The site on this bacterial ribonucleoside-diphosphate reductase poses a mixed chemical problem. Its helices expose a stretch of methionine, leucine and isoleucine, interspersed with small residues and bordered by charges of both signs. A binder has to cover the greasy surface while accommodating that charged rim.

Target sequence: MSPKIPRPKAVTGFTIERRSSCGKIYTTVTLSPGTAVPMEIFVRFGKAGGCGSAMADGIARLVSYGLRSGLEATDAVKALSGIGCHLGSNTCLNCVAESIRLVLVHLDTGRDLNDLIEEAALAEANAVSAHEFN

Starting design, an 82-residue minibinder: DRFFDENAGFSERDLLRFVMFLIRRLRRRGNSPELKRFLRRAAEIFDRLGFYGVARALQELLDRGEFSDEAFRERIRRFLNQ

The structures and binding outcomes described here come from computation, and none is an experimental measurement.

At the start, the binder's first helix lays F18, F21, L22 and L26 across a surface that includes target I59, L62, L71, A79 and I83, while its R25 and R29 form salt bridges with target D75 and E72. The second helix brings F38, A42, I45 and F46 around target L62, and binder F10, L49 and F51 meet target M55. Changes always refer to the binder, and each trial is compared with the best design so far.

Trial 1 makes E6→P/G30→L, and computed binding goes up. Neither original loop residue has a lasting contact with the target. L30 now rests against target S69, while P6 only grazes target G52. The binder also settles differently, bringing its L15 onto target M55 and I83 and its F18 onto target V63. Extra nonpolar coverage may explain the gain, though the two changes cannot be separated. Both are carried forward.

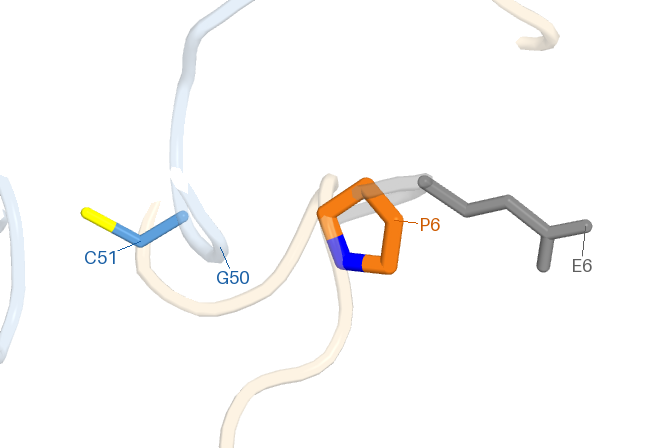
E6→P near target G50 and C51, with the old binder laid onto the new pose; in close-ups the old side chain is gray, the new one orange and target residues blue. The close-ups each come from a single predicted structure, whose polar contacts are dashed; the text goes by what most predictions agree on, which may be fewer bonds.

Trial 2, L22→M/R41→F, brings a large predicted loss. In the first helix, L22 lies against target L62 and L71; in the second, R41 sits near the like charge of target R61. Removing that repulsion might seem helpful, but the model cannot place the variant reliably, so there are no new contacts to show which change is responsible.

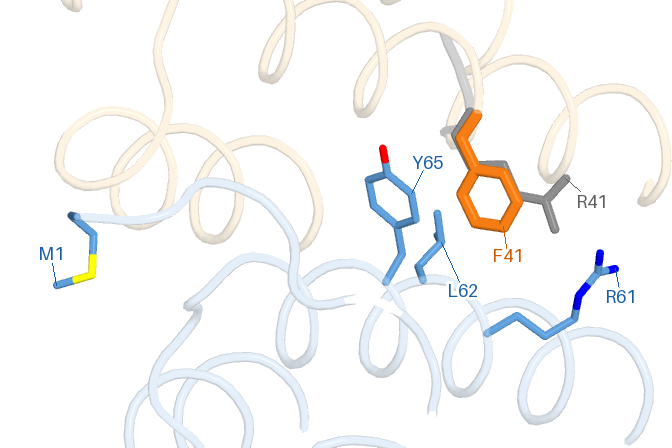
R41→F with target M1, R61, L62 and Y65.

With F38→M/L49→M in trial 3, the design scores below the best design so far. Both positions are in the second helix. M49 keeps the leucine's contacts with target A54 and M55, whereas M38 holds target Y65 but lets go of L62. A flexible methionine may span those two residues less well than a broad ring.

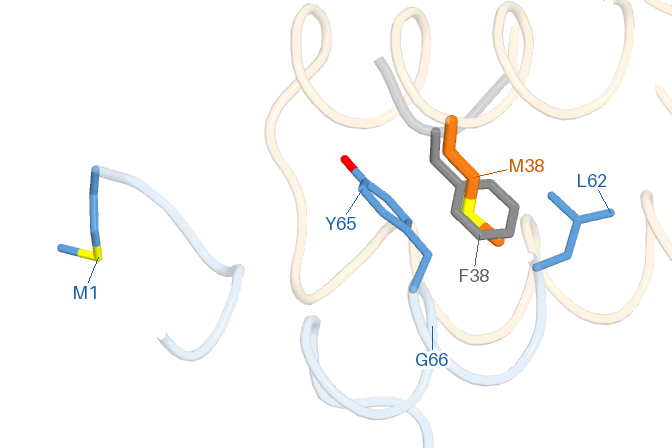
F38→M with target M1, L62, Y65 and G66.

Trial 4 tries R37→H/A42→V in the same helix, and computed binding goes down sharply. Position 37 trades a faint contact with target Y65 for one with target M1. V42 still meets target L62, but binder F38 loses that residue and binder L30 leaves target S69. The branched valine may crowd a space that suits alanine, although its effect is not isolated.

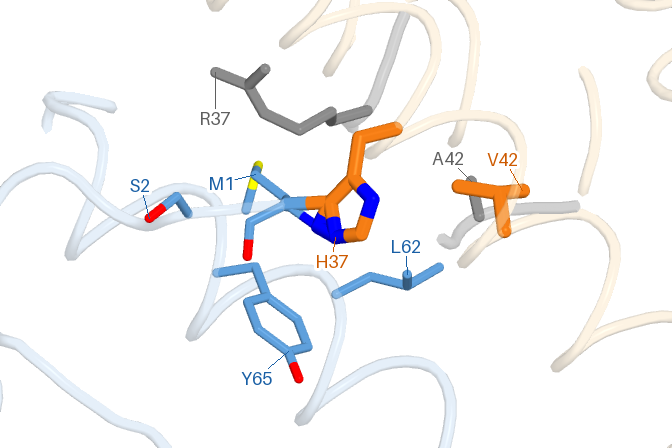
R37→H/A42→V with target M1, S2, L62 and Y65.

In trial 5, F21→L/R25→E/L49→R leaves the design much less likely to bind, by the model. L21 keeps target A79 and reaches I83, but gives up D75 and K78. E25 pairs with target K78, yet replaces the salt bridge to D75 with a repulsion. R49 abandons target A54 and M55 to pair with D57, close to the positive R61. The binder moves, and each new salt bridge comes with a like-charged neighbour that may offset it.

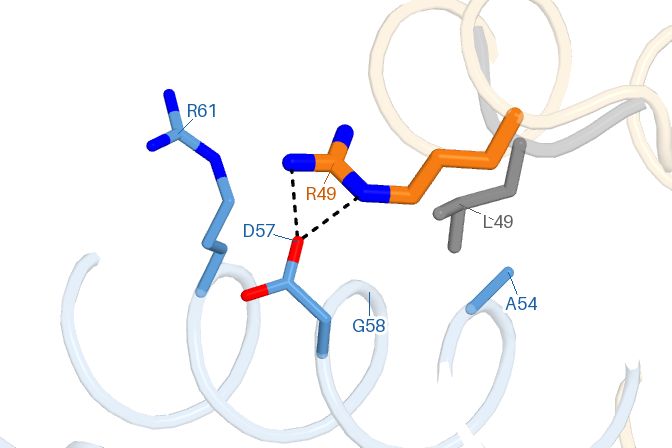
L49→R with target A54, D57, G58 and R61, the old binder laid onto the new pose.

Trial 6 introduces F4→L/F18→V, for a predicted loss. In the opening loop, F4 touches target C51 and L87, contacts that L4 does not maintain. On the first helix, F18 reaches target I59, V63, A79, L80 and I83, while V18 retains only I59 and L80. Both smaller side chains probably leave hydrophobic surface uncovered.

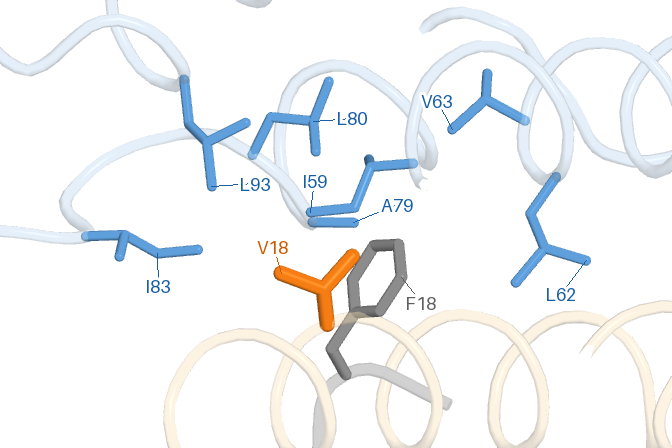
F18→V with target I59, L62, V63, A79, L80, I83 and L93.

D14→E/A42→M, in trial 7, scores far below the best design so far. D14, in the first helix, just brushes target G84, and the longer E14 makes a hydrogen bond to its backbone. M42 touches target L62 as the alanine does, while binder L26 loses target G66. These contacts do little to explain so large a drop, though position 42 has again been enlarged.

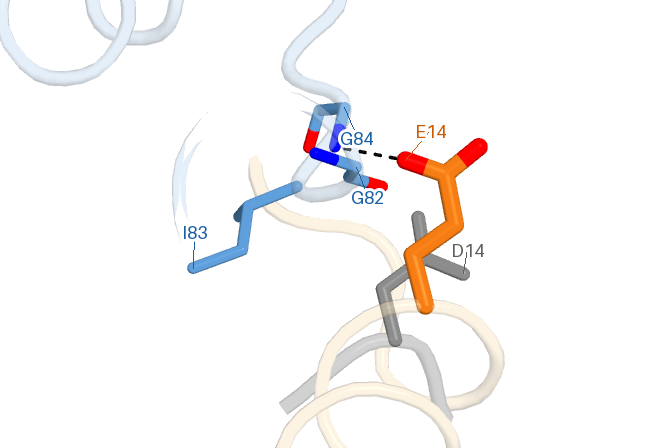
D14→E with target G82, I83 and G84.

Trial 8 combines A8→L/R25→F/A42→K, and computed binding falls steeply. The loop residue L8 reaches target G52, where alanine only skims H86. F25 turns toward target S69, G70 and L71 and cannot form the salt bridge to D75. K42 leaves target L62 for G58 and R61, putting two positive charges together. The binder is repositioned, plausibly because both helices lose favorable chemistry.

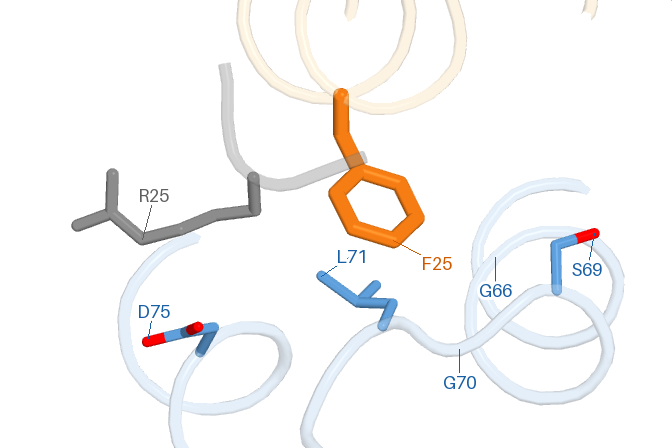
R25→F with target G66, S69, G70, L71 and D75.

After L30→F/E34→Q/R37→A in trial 9, the design is less likely to bind, by the model. F30 lies on target S69 just as leucine does. In the second helix, position 34 stays clear of the target and position 37 remains marginal against target Y65. Target G66 passes from binder L26 to binder F38, but the contacts offer no clear cause.

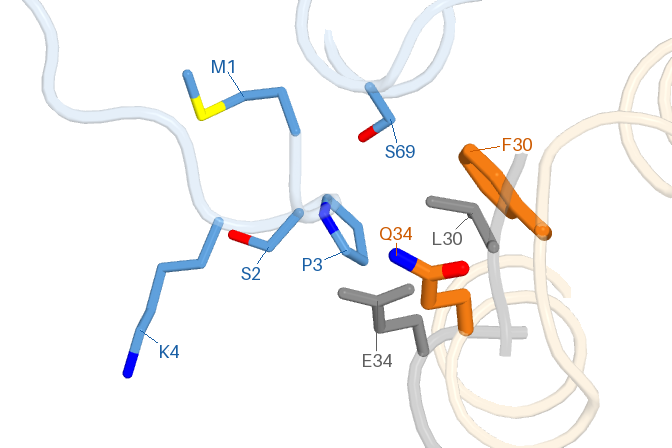
L30→F/E34→Q with target M1, S2, P3, K4 and S69.

Trial 10 makes A8→T/L15→M/R75→Q, and the result is a predicted gain. T8 drops a faint contact with target H86, and binder position 75, in the fourth helix, is away from the target in both forms. M15, on the first helix, meets target M55 and I83 as leucine does, while binder F46 gains target L62. Methionine's flexibility may improve the fit, but the trial does not isolate it. All three changes are carried forward.

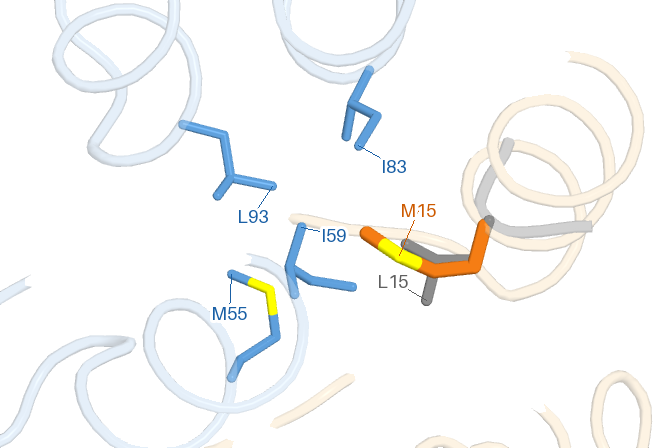
L15→M with target M55, I59, I83 and L93.

Trial 11 tests D14→M/F21→L, and computed binding goes down a long way. M14 reaches target M55 and L87, where aspartate only brushes I83 and H86. L21 slides from target D75 and K78 toward G82 and I83, keeping A79. As the binder moves, its L26 loses target G66 and S69. Leucine at 21 behaves much as in trial 5, suggesting that the ring helps hold the first helix in register.

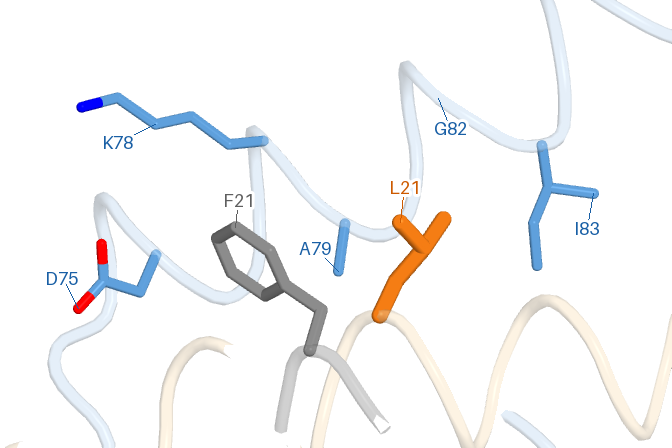
F21→L with target D75, K78, A79, G82 and I83.

In trial 12, M15→L/N31→D/E34→R scores below the best design so far. The restored leucine loses target M55 and only grazes I59 and I83. D31 gives up the asparagine's contact with target M1, and R34 loses the glutamate's light touch on target M1, S2 and P3. The result fits a preference for methionine at 15, although the two charge changes could contribute.

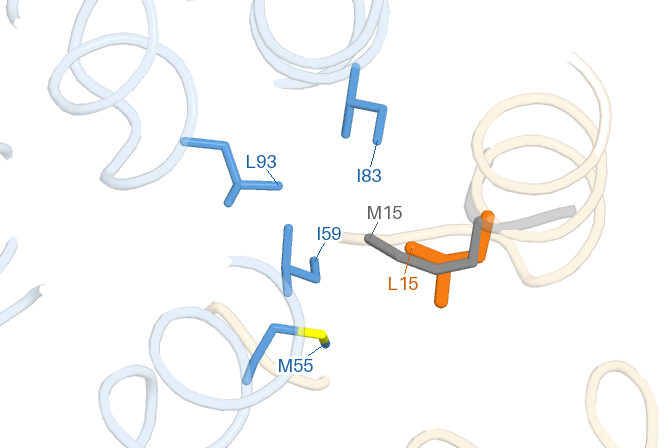
M15→L with target M55, I59, I83 and L93.

A pair of leucines, G9→L/F38→L, gives a large predicted loss in trial 13. In the loop, L9 lies against target C51 and L87, where glycine scarcely meets H86 and L87. L38 keeps target Y65 but loses L62, as methionine does in trial 3. That shared loss points toward the ring at 38, though replacing glycine may also strain the loop.

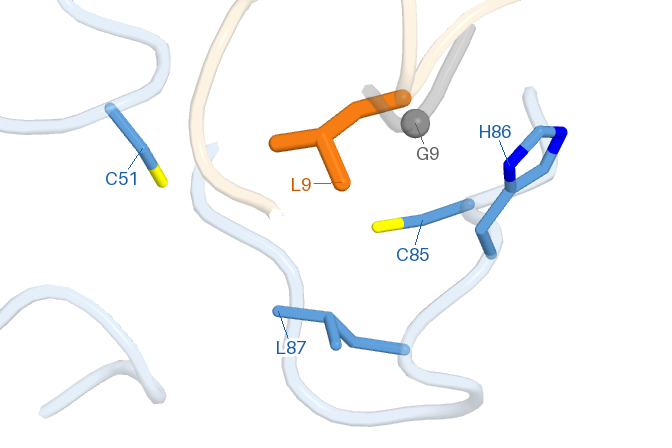
G9→L with target C51, C85, H86 and L87.

Trial 14 puts F46→P/L49→D into the second helix, and the design becomes far less likely to bind, by the model. F46 covers target I59 and L62, and L49 covers target M55, but the variant has no dependable placement. Proline probably disrupts the helix, and aspartate is a poor partner for a methionine surface.

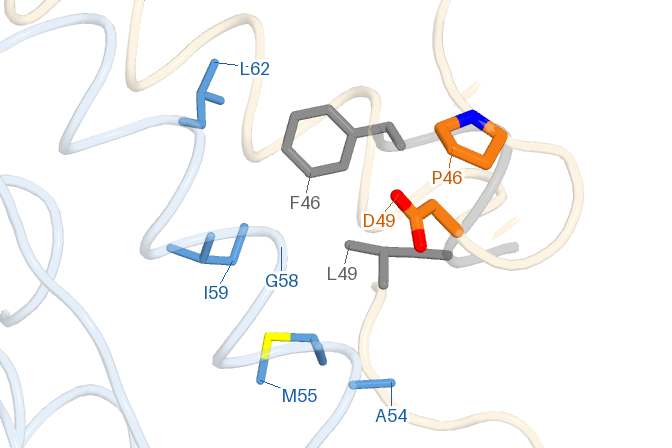
F46→P/L49→D with target A54, M55, G58, I59 and L62, the variant laid onto the earlier design's pose.

With M20→L/N31→D/E34→Q in trial 15, computed binding is essentially level, and the changes are not kept. Position 20, in the first helix, stays off the target. D31 again loses target M1, which Q34 touches only lightly. Contacts with the start of the target chain therefore seem dispensable, making N31→D a less likely cause of the loss in trial 12.

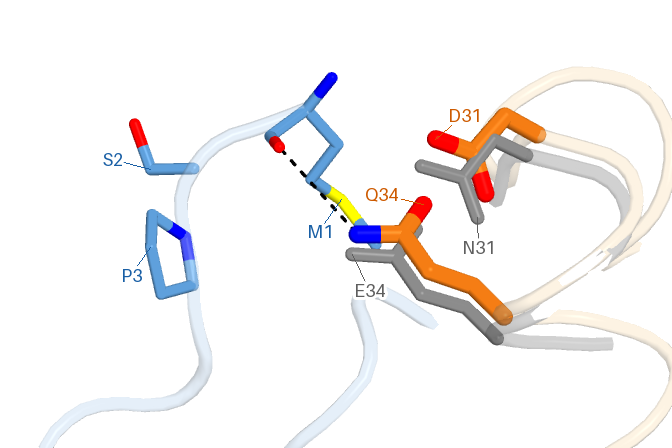
N31→D/E34→Q with target M1, S2 and P3.

Trial 16, F10→Y/L30→A, scores about even with the best design so far and is not retained. Y10 keeps most of the phenylalanine's loop contacts, exchanges target L87 for G84 and C85, and hydrogen bonds to the backbone of target C92 and L93. A30 keeps only a trace of the contact with target S69, and binder F18 and L22 lose target V63 and L62, respectively. Gains and losses may cancel, or both changes may matter little.

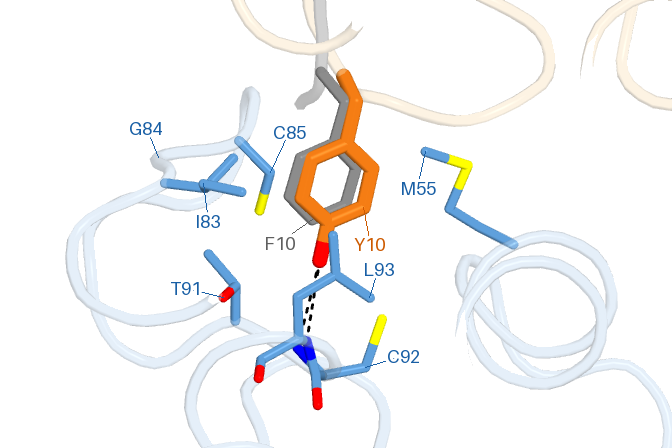
F10→Y with target M55, I83, G84, C85, T91, C92 and L93.

Trial 17 alters the first helix with M15→I/R25→Y/L26→S, for a large predicted loss. I15 keeps target M55 but loses I83. Y25 lies along target D75, K78 and A79 without the salt bridge. S26 retains just a slight contact with target L71, where leucine covers G66, S69 and L71. The binder shifts, probably because its hold weakens at several points along the helix.

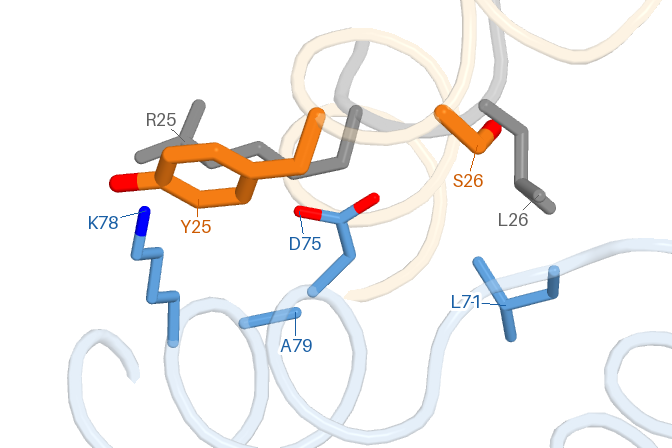
R25→Y/L26→S with target L71, D75, K78 and A79, the old binder laid onto the new pose.

For F21→M/L22→E in trial 18, computed binding drops heavily. M21 keeps none of the ring's contacts with target D75, K78 and A79. E22 stays by target L62, loses L71 and forms a salt bridge with R61, as the binder adopts a different pose altogether. A carboxylate likely suits the space between two target leucines poorly.

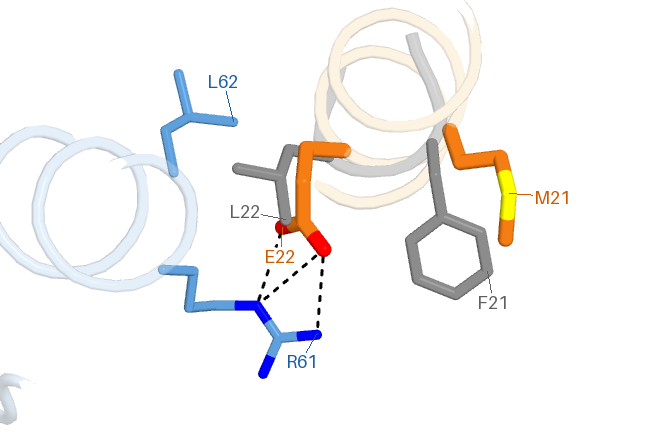
F21→M/L22→E with target R61 and L62, the old binder laid onto the new pose.

The best design overall comes from trial 10 and carries E6→P/A8→T/L15→M/G30→L/R75→Q. It scores far above the starting design, and the model is confident of its interface.

Final design: DRFFDPNTGFSERDMLRFVMFLIRRLRRRLNSPELKRFLRRAAEIFDRLGFYGVARALQELLDRGEFSDEAFREQIRRFLNQ

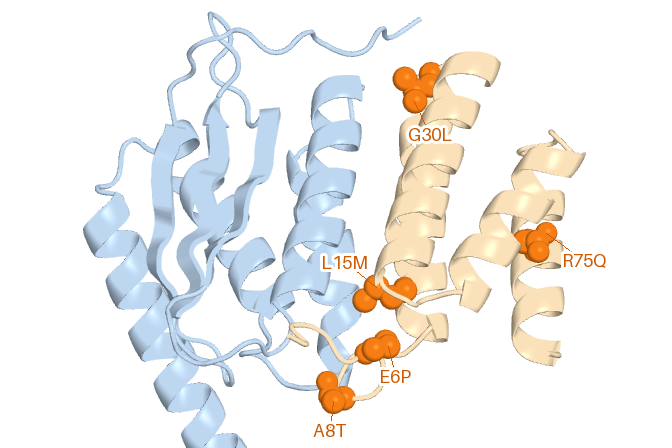
The whole final complex, with the target pale blue, the binder pale orange and side chains that differ from the start as orange spheres.

The predictions favor a broad hydrophobic face with charge kept at its edge, though every preference is inferred from changes made in groups. On the binder's first helix, they favor methionine at 15 against target M55 and I83, phenylalanine at 18 over the patch around target I59 and L80, phenylalanine at 21 along target D75, K78 and A79, and leucines at 22 and 26 beside target L71. Arginine at 25 supplies the salt bridge to target D75, and every variant replacing it scores far lower. On the second helix, they favor F38 spanning target L62 and Y65, a small alanine at 42, F46 over target I59 and L62, and L49 on target M55. Loop position 10 appears to accept either phenylalanine or tyrosine, and positions 20 and 31 seem tolerant.

The predictions argue against shrinking the aromatic side chains, enlarging position 42, putting proline in the second helix, or placing charges at 22, 42 or 49. A new salt bridge or hydrogen bond gives no predicted gain in these trials when it comes with a loss of hydrophobic coverage.